Client: What is the target, and where is the site?

Consultant: It is a leucine-rich repeat-containing protein from Sulfurovum, possibly a single domain. The site is its C-terminal stretch: a short helix, flanking loops and a strand.

Client: Here is the target: MHKQALEKIALCKKKKLTYLDLSGLGLTEVPSELAALIWLETLSLSDNHISDITPLSSLKKLHKLSLSHNRISDLSPLSSHAKMKFLFIQENHITNITPLHHLTALKKVVAHNNHIQDVTSLTSQQNLVYLDLKDNPIQDVNILNTFSNLLVIKI

And the starting nanobody, numbered sequentially: QVKLQESGGGLVQPGGSLRLSCASSVPVSSINIMGWYRQAPGKQRELVAGINRSGGTGYADSVKGRFTISRDDAKNTVFLQMNSLTTEDTAVYYCNALLLGGRSALDYWGQGTQVTVSS

Predicted starting complex, target first:
């Protein structure tokens, strides 16, 4: 599984591919080699056993990122990913989404099945169209009524 | 309880047009988001177009430029104008109304209307 991930990373690096799929490989860690792929635009790490996403902090060109079905609780490595448009973080252990505050290009966020209570940091997401917060202990969603582009909400 | 009644579906040739209507039992101005979804045989239901209470609209990429969602508050009705239809648009089209309150969102669905694009 880790060896398969390294082979995919090496091919991505050799060919300068903008898309990389490392989903379903039984990963317990993000391979550190991934941090060098700074041109990546689309990355999937879904369906692994990852908790530490620190290696992703250098991947500032990401438009689309899937982290679904992992063990992630800390999103701080994503706090400066200003080009992010599509983020899939469902089925993790997330409580704090304040790292998403500055990601004003976000159009779709799927975050169901976490432990999110406070969504006030989402007020800066004026481009947001699709928001899935189902199966979270959300305290108040009325702040979302002011978003001019929001068209799908699940809570 | 919100009740939604779709109409305007039917059989049309490729390149043709249809206008779907969704009548609401409550003022559409009181509904946070209304939308049209579709489900083709063997596929999952997908968003086609939506309109929020502020008048903001959005479209699936596959229909952008061909479909227009609009709202008539006086008639309590939401419309979907569907132009330049292709066989890929064949599906059951569902109207949806979403109401937000405090800690919850309530979805209401119509029964659907069939759109068939066939030569």
């Amino acid at each position: 599984m880790h060896k398969q991930a390294l082979e995919k990373i090496a091919l991505c690096k050799k060919k300068k591919l903008t898309y990389l799929d490392l989903s379903g490989l039984g990963l317990t860690e993000v391979p550190s080699e991934l941090a060098a792929l700074i041109w990546l635009e689309t990355l999937s790490l879904s369906d692994n056993h990852i908790s530490d996403i620190t290696p992703l902090s250098s991947l500032k060109k990401l438009h689309k990122l899937s982290l679904s079905h992992n063990r992630i609780s800390d999103l701080s490595p994503l706090s400066s990913h200003a080009k992010m448009k599509f983020l899939f973080i469902q089925e993790n252990h997330i409580t704090n989404i304040t790292p998403l505050h500055h990601l004003t290009a976000l159009k779709k966020v799927v975050a169901h099945n976490n432990h999110i209570q406070d969504v006030t940091s989402l007020t800066s997401q004026q481009n947001l169209v699709y928001l899935d917060l189902k199966d979270n202990p959300i305290q108040d969603v009325n702040i979302l009524n002011t978003f001019s582009n929001l068209l799908v909400i699940k809570i | 309880q919100v009740k939604l009644q779709e109409s305007g579906g039917g059989l049309v040739q490729p390149g043709g047009s249809l206008r779907l209507s969704c009548a609401s039992s409550v003022p559409v101005s009181s509904i946070n988001i209304m939308g049209w979804y579709r489900q083709a045989p063997g596929k999952q239901r997908e968003l086609v177009a939506g309109i929020n209470r502020s008048g903001g609209t959005g479209y699936a990429d596959s229909v952008k430029g061909r479909f227009t969602i609009s709202r008539d508050d006086a008639k309590n009705t939401v419309f979907l104008q569907m132009n330049s239809l292709t066989t890929e648009d064949t599906a059951v089209y569902y109207c949806n109304a979403l109401l937000l309150g405090g800690r919850s969102a309530l979805d209401y669905w119509g029964q659907g209307t069939q759109v068939t694009v066939s030569s």

Consultant: All structures here are modeled, and every verdict on binding is a prediction from them, not a measurement. The starting nanobody has no reliable placement on the target.

Client: What does R103Y do in CDR3?

Consultant: It ranks worse. Neither version docks convincingly, so contacts cannot explain why. The start remains the running best.

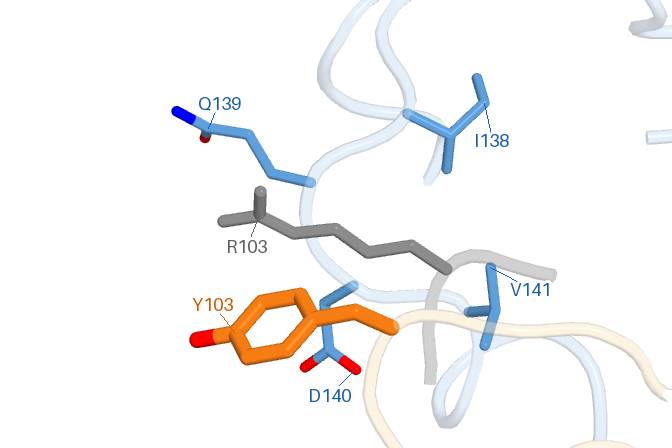
R103Y near target Ile138 to Val141, with old side chains gray, new ones orange and target residues blue. Each close-up shows one of several predicted models, with close polar atoms joined by dashes; a bond that most other predictions lack is treated as absent in the text.

Client: And L98V+D107Y, also in CDR3?

Consultant: Predicted affinity increases, making this the running best. A defined pose emerges, with binder Tyr107 hydrogen-bonding to the backbone of target Ile153 and Val98 grazing that residue. Either mutation could be responsible.

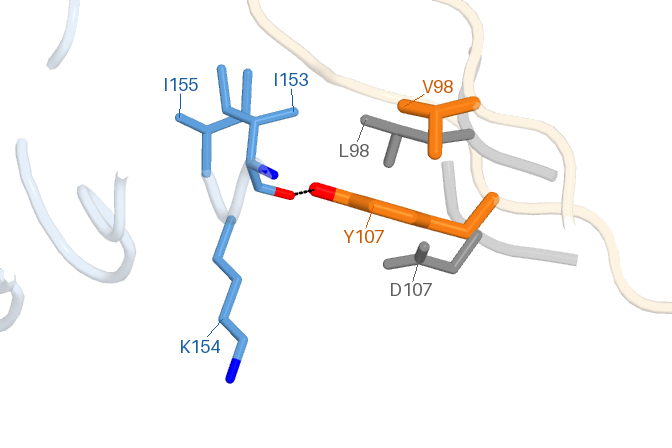
L98V+D107Y beside target Ile153, Lys154 and Ile155.

Client: What about G56L+L100D+Y107F?

Consultant: It ranks far worse and is dropped; the pose becomes uncertain. Binder Leu100 had rested against target Leu144, Asn145 and Ile153, a largely greasy patch that probably disfavors a charge. Phenylalanine also lacks Tyr107's hydroxyl, so the blame cannot be assigned.

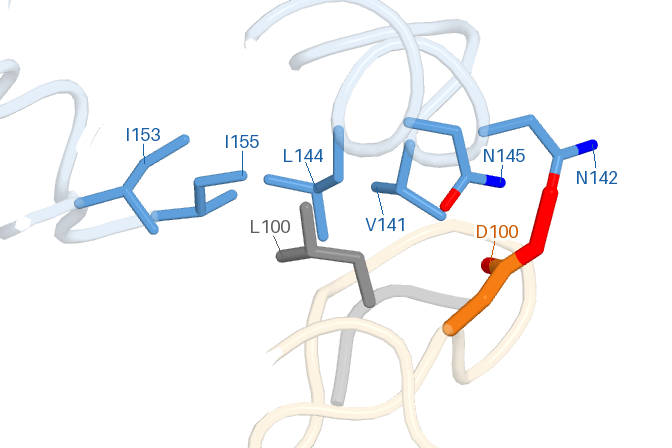
L100D amid target Leu144, Asn145 and Ile153.

Client: How does G56S fare in CDR2?

Consultant: It is predicted to improve binding and is kept. Glycine only brushed target Ser148 and Leu151, whereas serine hydrogen-bonds to Asn149, the likely source of the gain.

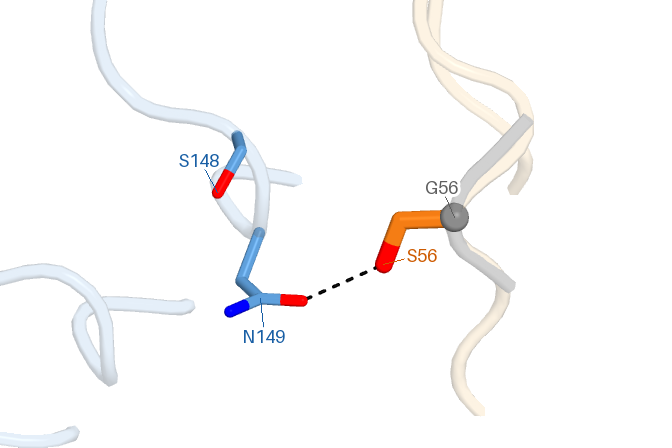
G56S beside target Ser148 and Asn149.

Client: What of N52F+S56L+Y107V?

Consultant: This is computed to be strongly unfavorable, with no dependable pose, and is discarded. It replaces three hydrogen-bonding residues with hydrophobic ones: binder Asn52 had engaged the backbone of target Ser148 and Leu150, Ser56 had engaged Asn149, and Tyr107 the backbone of Ile153 and Ile155.

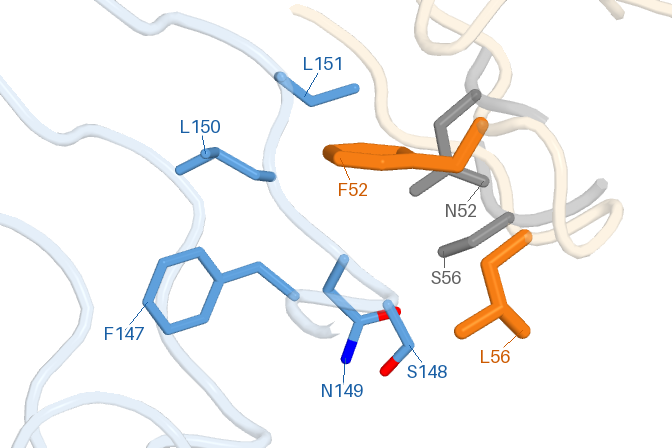
N52F+S56L along target Phe147 to Leu151.

Client: And G102E+R103G in CDR3?

Consultant: The pair is expected to hurt and is not kept. Binder Gly102 had a backbone-to-backbone hydrogen bond with target Val141, and Arg103 lay against Gln139. Losing that long side chain or adding an acid might explain why the docking turns unreliable.

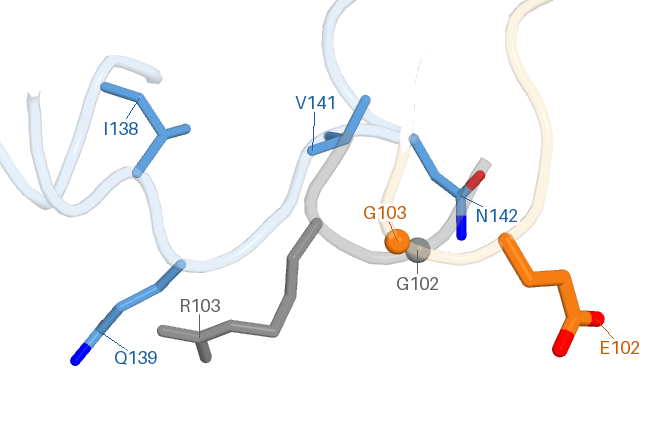
G102E+R103G near target Gln139 and Val141.

Client: How about S54N+S56L+G58Y in CDR2?

Consultant: Predicted affinity decreases sharply, so the running best stands. Binder Ser54 had hydrogen-bonded to target Ser148's backbone and Ser56 to Asn149, while Gly58 skimmed Leu151. No trustworthy pose remains, perhaps because three larger residues crowd this surface.

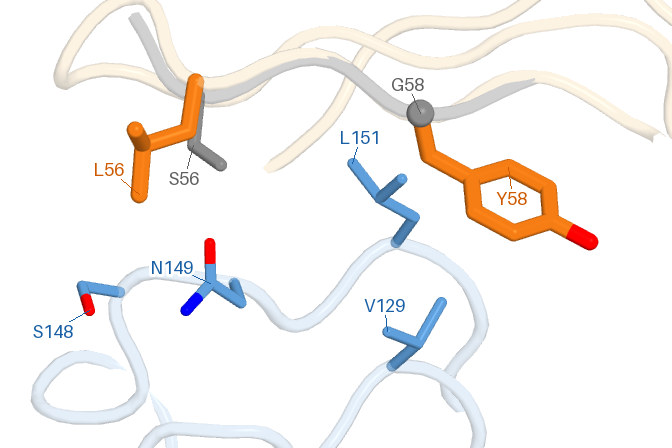
S56L+G58Y, laid onto the earlier design's pose, near target Val129, Ser148, Asn149 and Leu151.

Client: What happens with S54L+S56G?

Consultant: It ranks better and becomes the running best. Both serines' hydrogen bonds go, as does binder Ile33's contact with target Leu150, but Leu54 settles against target Thr146 and Ser148. That packing may outweigh the losses, since glycine alone ranked below serine at 56.

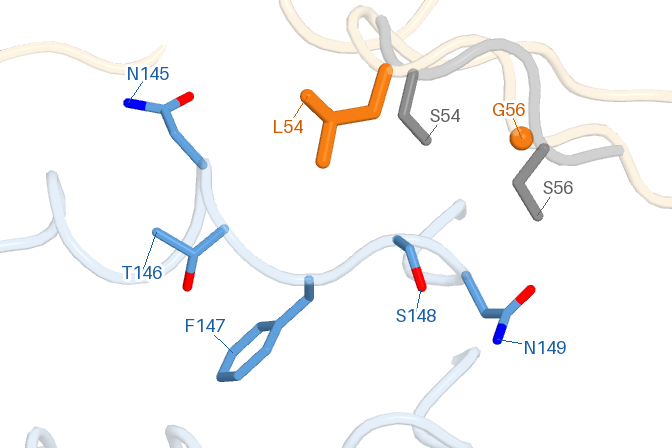
S54L+S56G beside target Asn145 to Asn149.

Client: And G56S+L100S?

Consultant: It is predicted to impair binding severely and is set aside. Binder Ser56 regains target Asn149, and Ile33 and Val98 gain packing, but Leu54 loses Thr146. Ser100 trades leucine's packing on target Ile153 for a hydrogen bond to Asn142. Because G56S helped earlier, L100S is the likelier culprit, though the background differs.

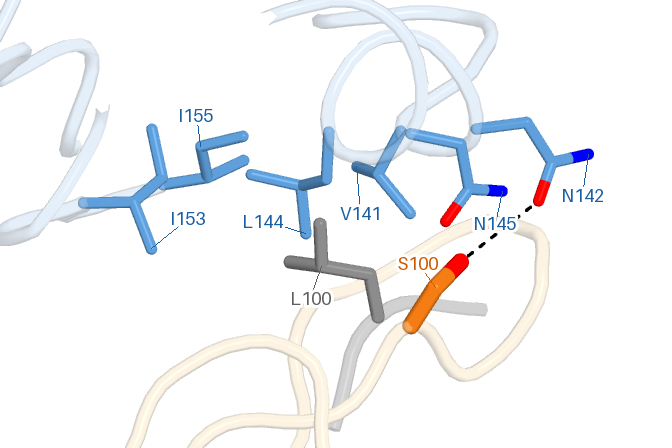
L100S among target Asn142, Leu144 and Ile153.

Client: What does T57I+G102R+Y107D do?

Consultant: It is computed to be favorable and is carried forward. Binder position 57 still only grazes target Leu151, Arg102 keeps the backbone bond to Val141, and Asp107 gives up tyrosine's hydrogen bonds. These contacts do not explain the gain.

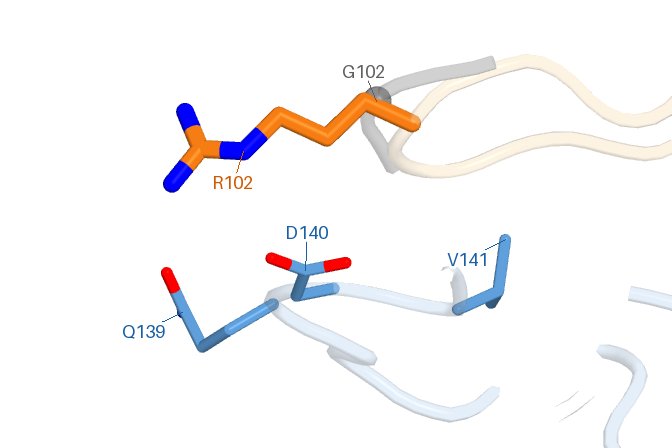
G102R near target Gln139, Asp140 and Val141.

Client: And L99I+G101L+D107Y in CDR3?

Consultant: This is expected to help, and becomes the running best. Unlike aspartate, binder Tyr107 packs against target Ile153 and hydrogen-bonds to the backbone of Ile153 and Ile155. Position 99 still makes no lasting contact and 101 still just brushes Val141, so tyrosine is a plausible but unproven cause.

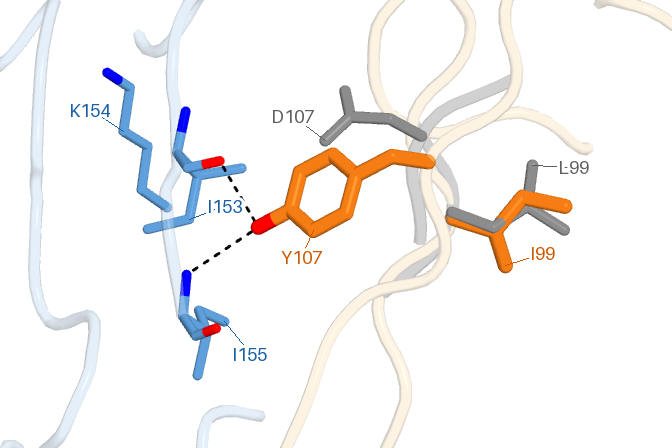
L99I+D107Y near target Ile153, Lys154 and Ile155.

Client: What about V28I+S104G?

Consultant: It ranks about the same and is not adopted. Binder position 28, in CDR1, makes no consistent contact either way, and 104 stays at the fringe of target Val141 and Ile155.

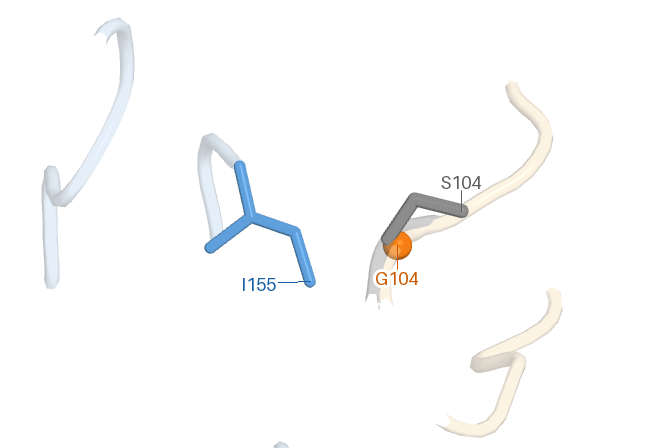
S104G beside target Ile155.

Client: How does G50F+R102Q fare?

Consultant: It is expected to hurt badly, leaving no credible pose, and is dropped. Binder Gly50, in CDR2, lay close to target Leu151, where a ring may not fit. Glutamine could in principle keep Arg102's backbone bond to Val141, but it removes a charge, so either mutation may matter.

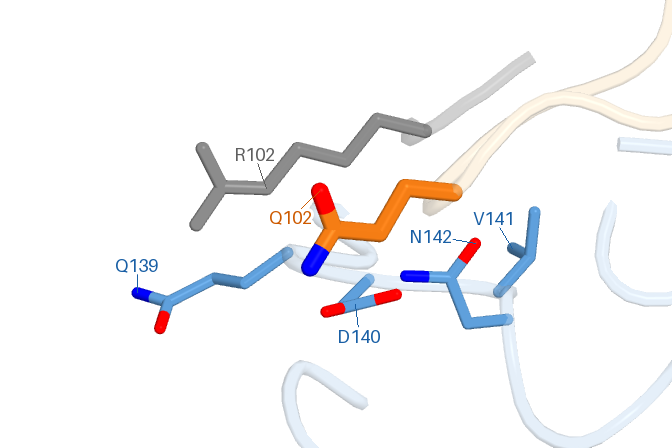
R102Q, laid onto the earlier design's pose, near target Gln139 to Asn142.

Client: And G50N+R53N?

Consultant: Predicted affinity decreases steeply, so the running best stays. Binder Asn50 packs against target Leu151 and hydrogen-bonds to its backbone, yet Ile33 loses Leu150. Position 53 has no stable contact before or after. A side chain at 50 may displace better packing, though R53N could also contribute.

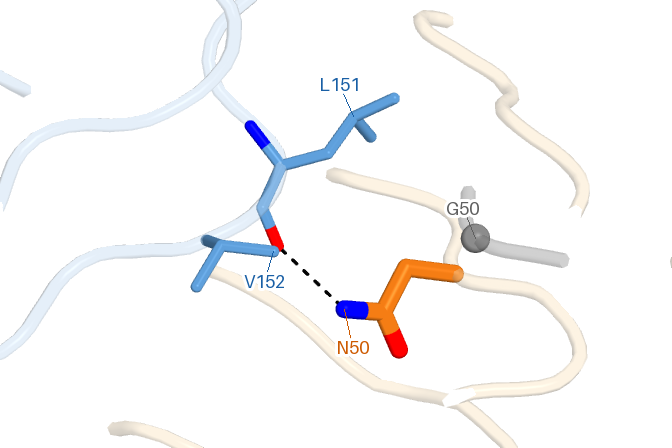
G50N beside target Leu151 and Val152.

Client: What of N52F+L54F+L100F?

Consultant: It ranks far worse and is discarded, its placement unresolved. Phenylalanine cannot make Asn52's side-chain hydrogen bonds, and rings may be too bulky where binder Leu54 met target Thr146 and Ser148, and Leu100 met Leu144 and Ile153.

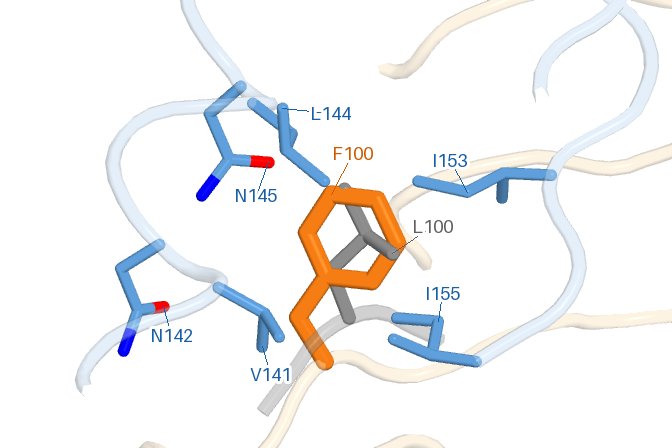
L100F amid target Val141, Leu144 and Ile153.

Client: Which design is best overall?

Consultant: The one carrying S54L+T57I+L98V+L99I+G101L+G102R+D107Y. It ranks far better than the start, with a confidently predicted interface.

Its sequence is: QVKLQESGGGLVQPGGSLRLSCASSVPVSSINIMGWYRQAPGKQRELVAGINRLGGIGYADSVKGRFTISRDDAKNTVFLQMNSLTTEDTAVYYCNAVILLRRSALYYWGQGTQVTVSS

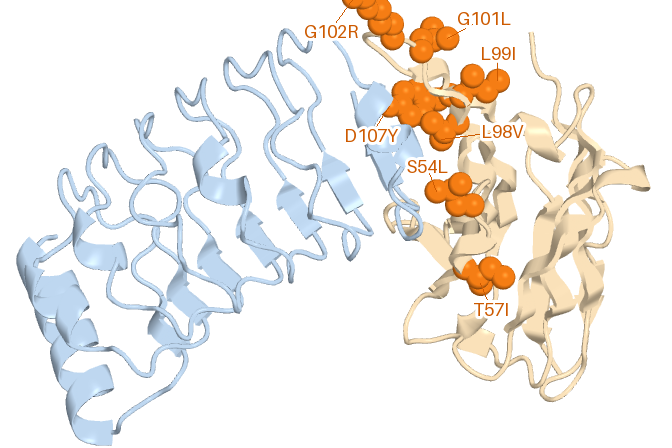
The final complex, with the target pale blue, the binder pale orange and side chains differing from the start as orange spheres.

Client: So what does this target want from a binder?

Consultant: The predictions favor hydrogen bonds to its exposed backbone, flanked by moderately sized hydrophobic groups. In CDR2, that means Asn52 bonding to target Ser148 and Leu150, and Leu54 covering Thr146 and Ser148. In CDR3, it means Leu100 against target Leu144 and Ile153, and Tyr107, though dispensable in one improved variant, bonding to Ile153 and Ile155.

In support, binder Arg102's backbone pairs with target Val141, Arg103 holds Gln139, and Ala105 rests on Ile155. From CDR1, Asn32 bonds to target Asn145 and Ile33 packs against Leu150 and Leu151.

The predictions favor glycine at binder position 50 and a small residue at 56. They argue against phenylalanine at 52, polar or aromatic residues at 100, and replacing Arg103, although most of that evidence comes from combined mutations.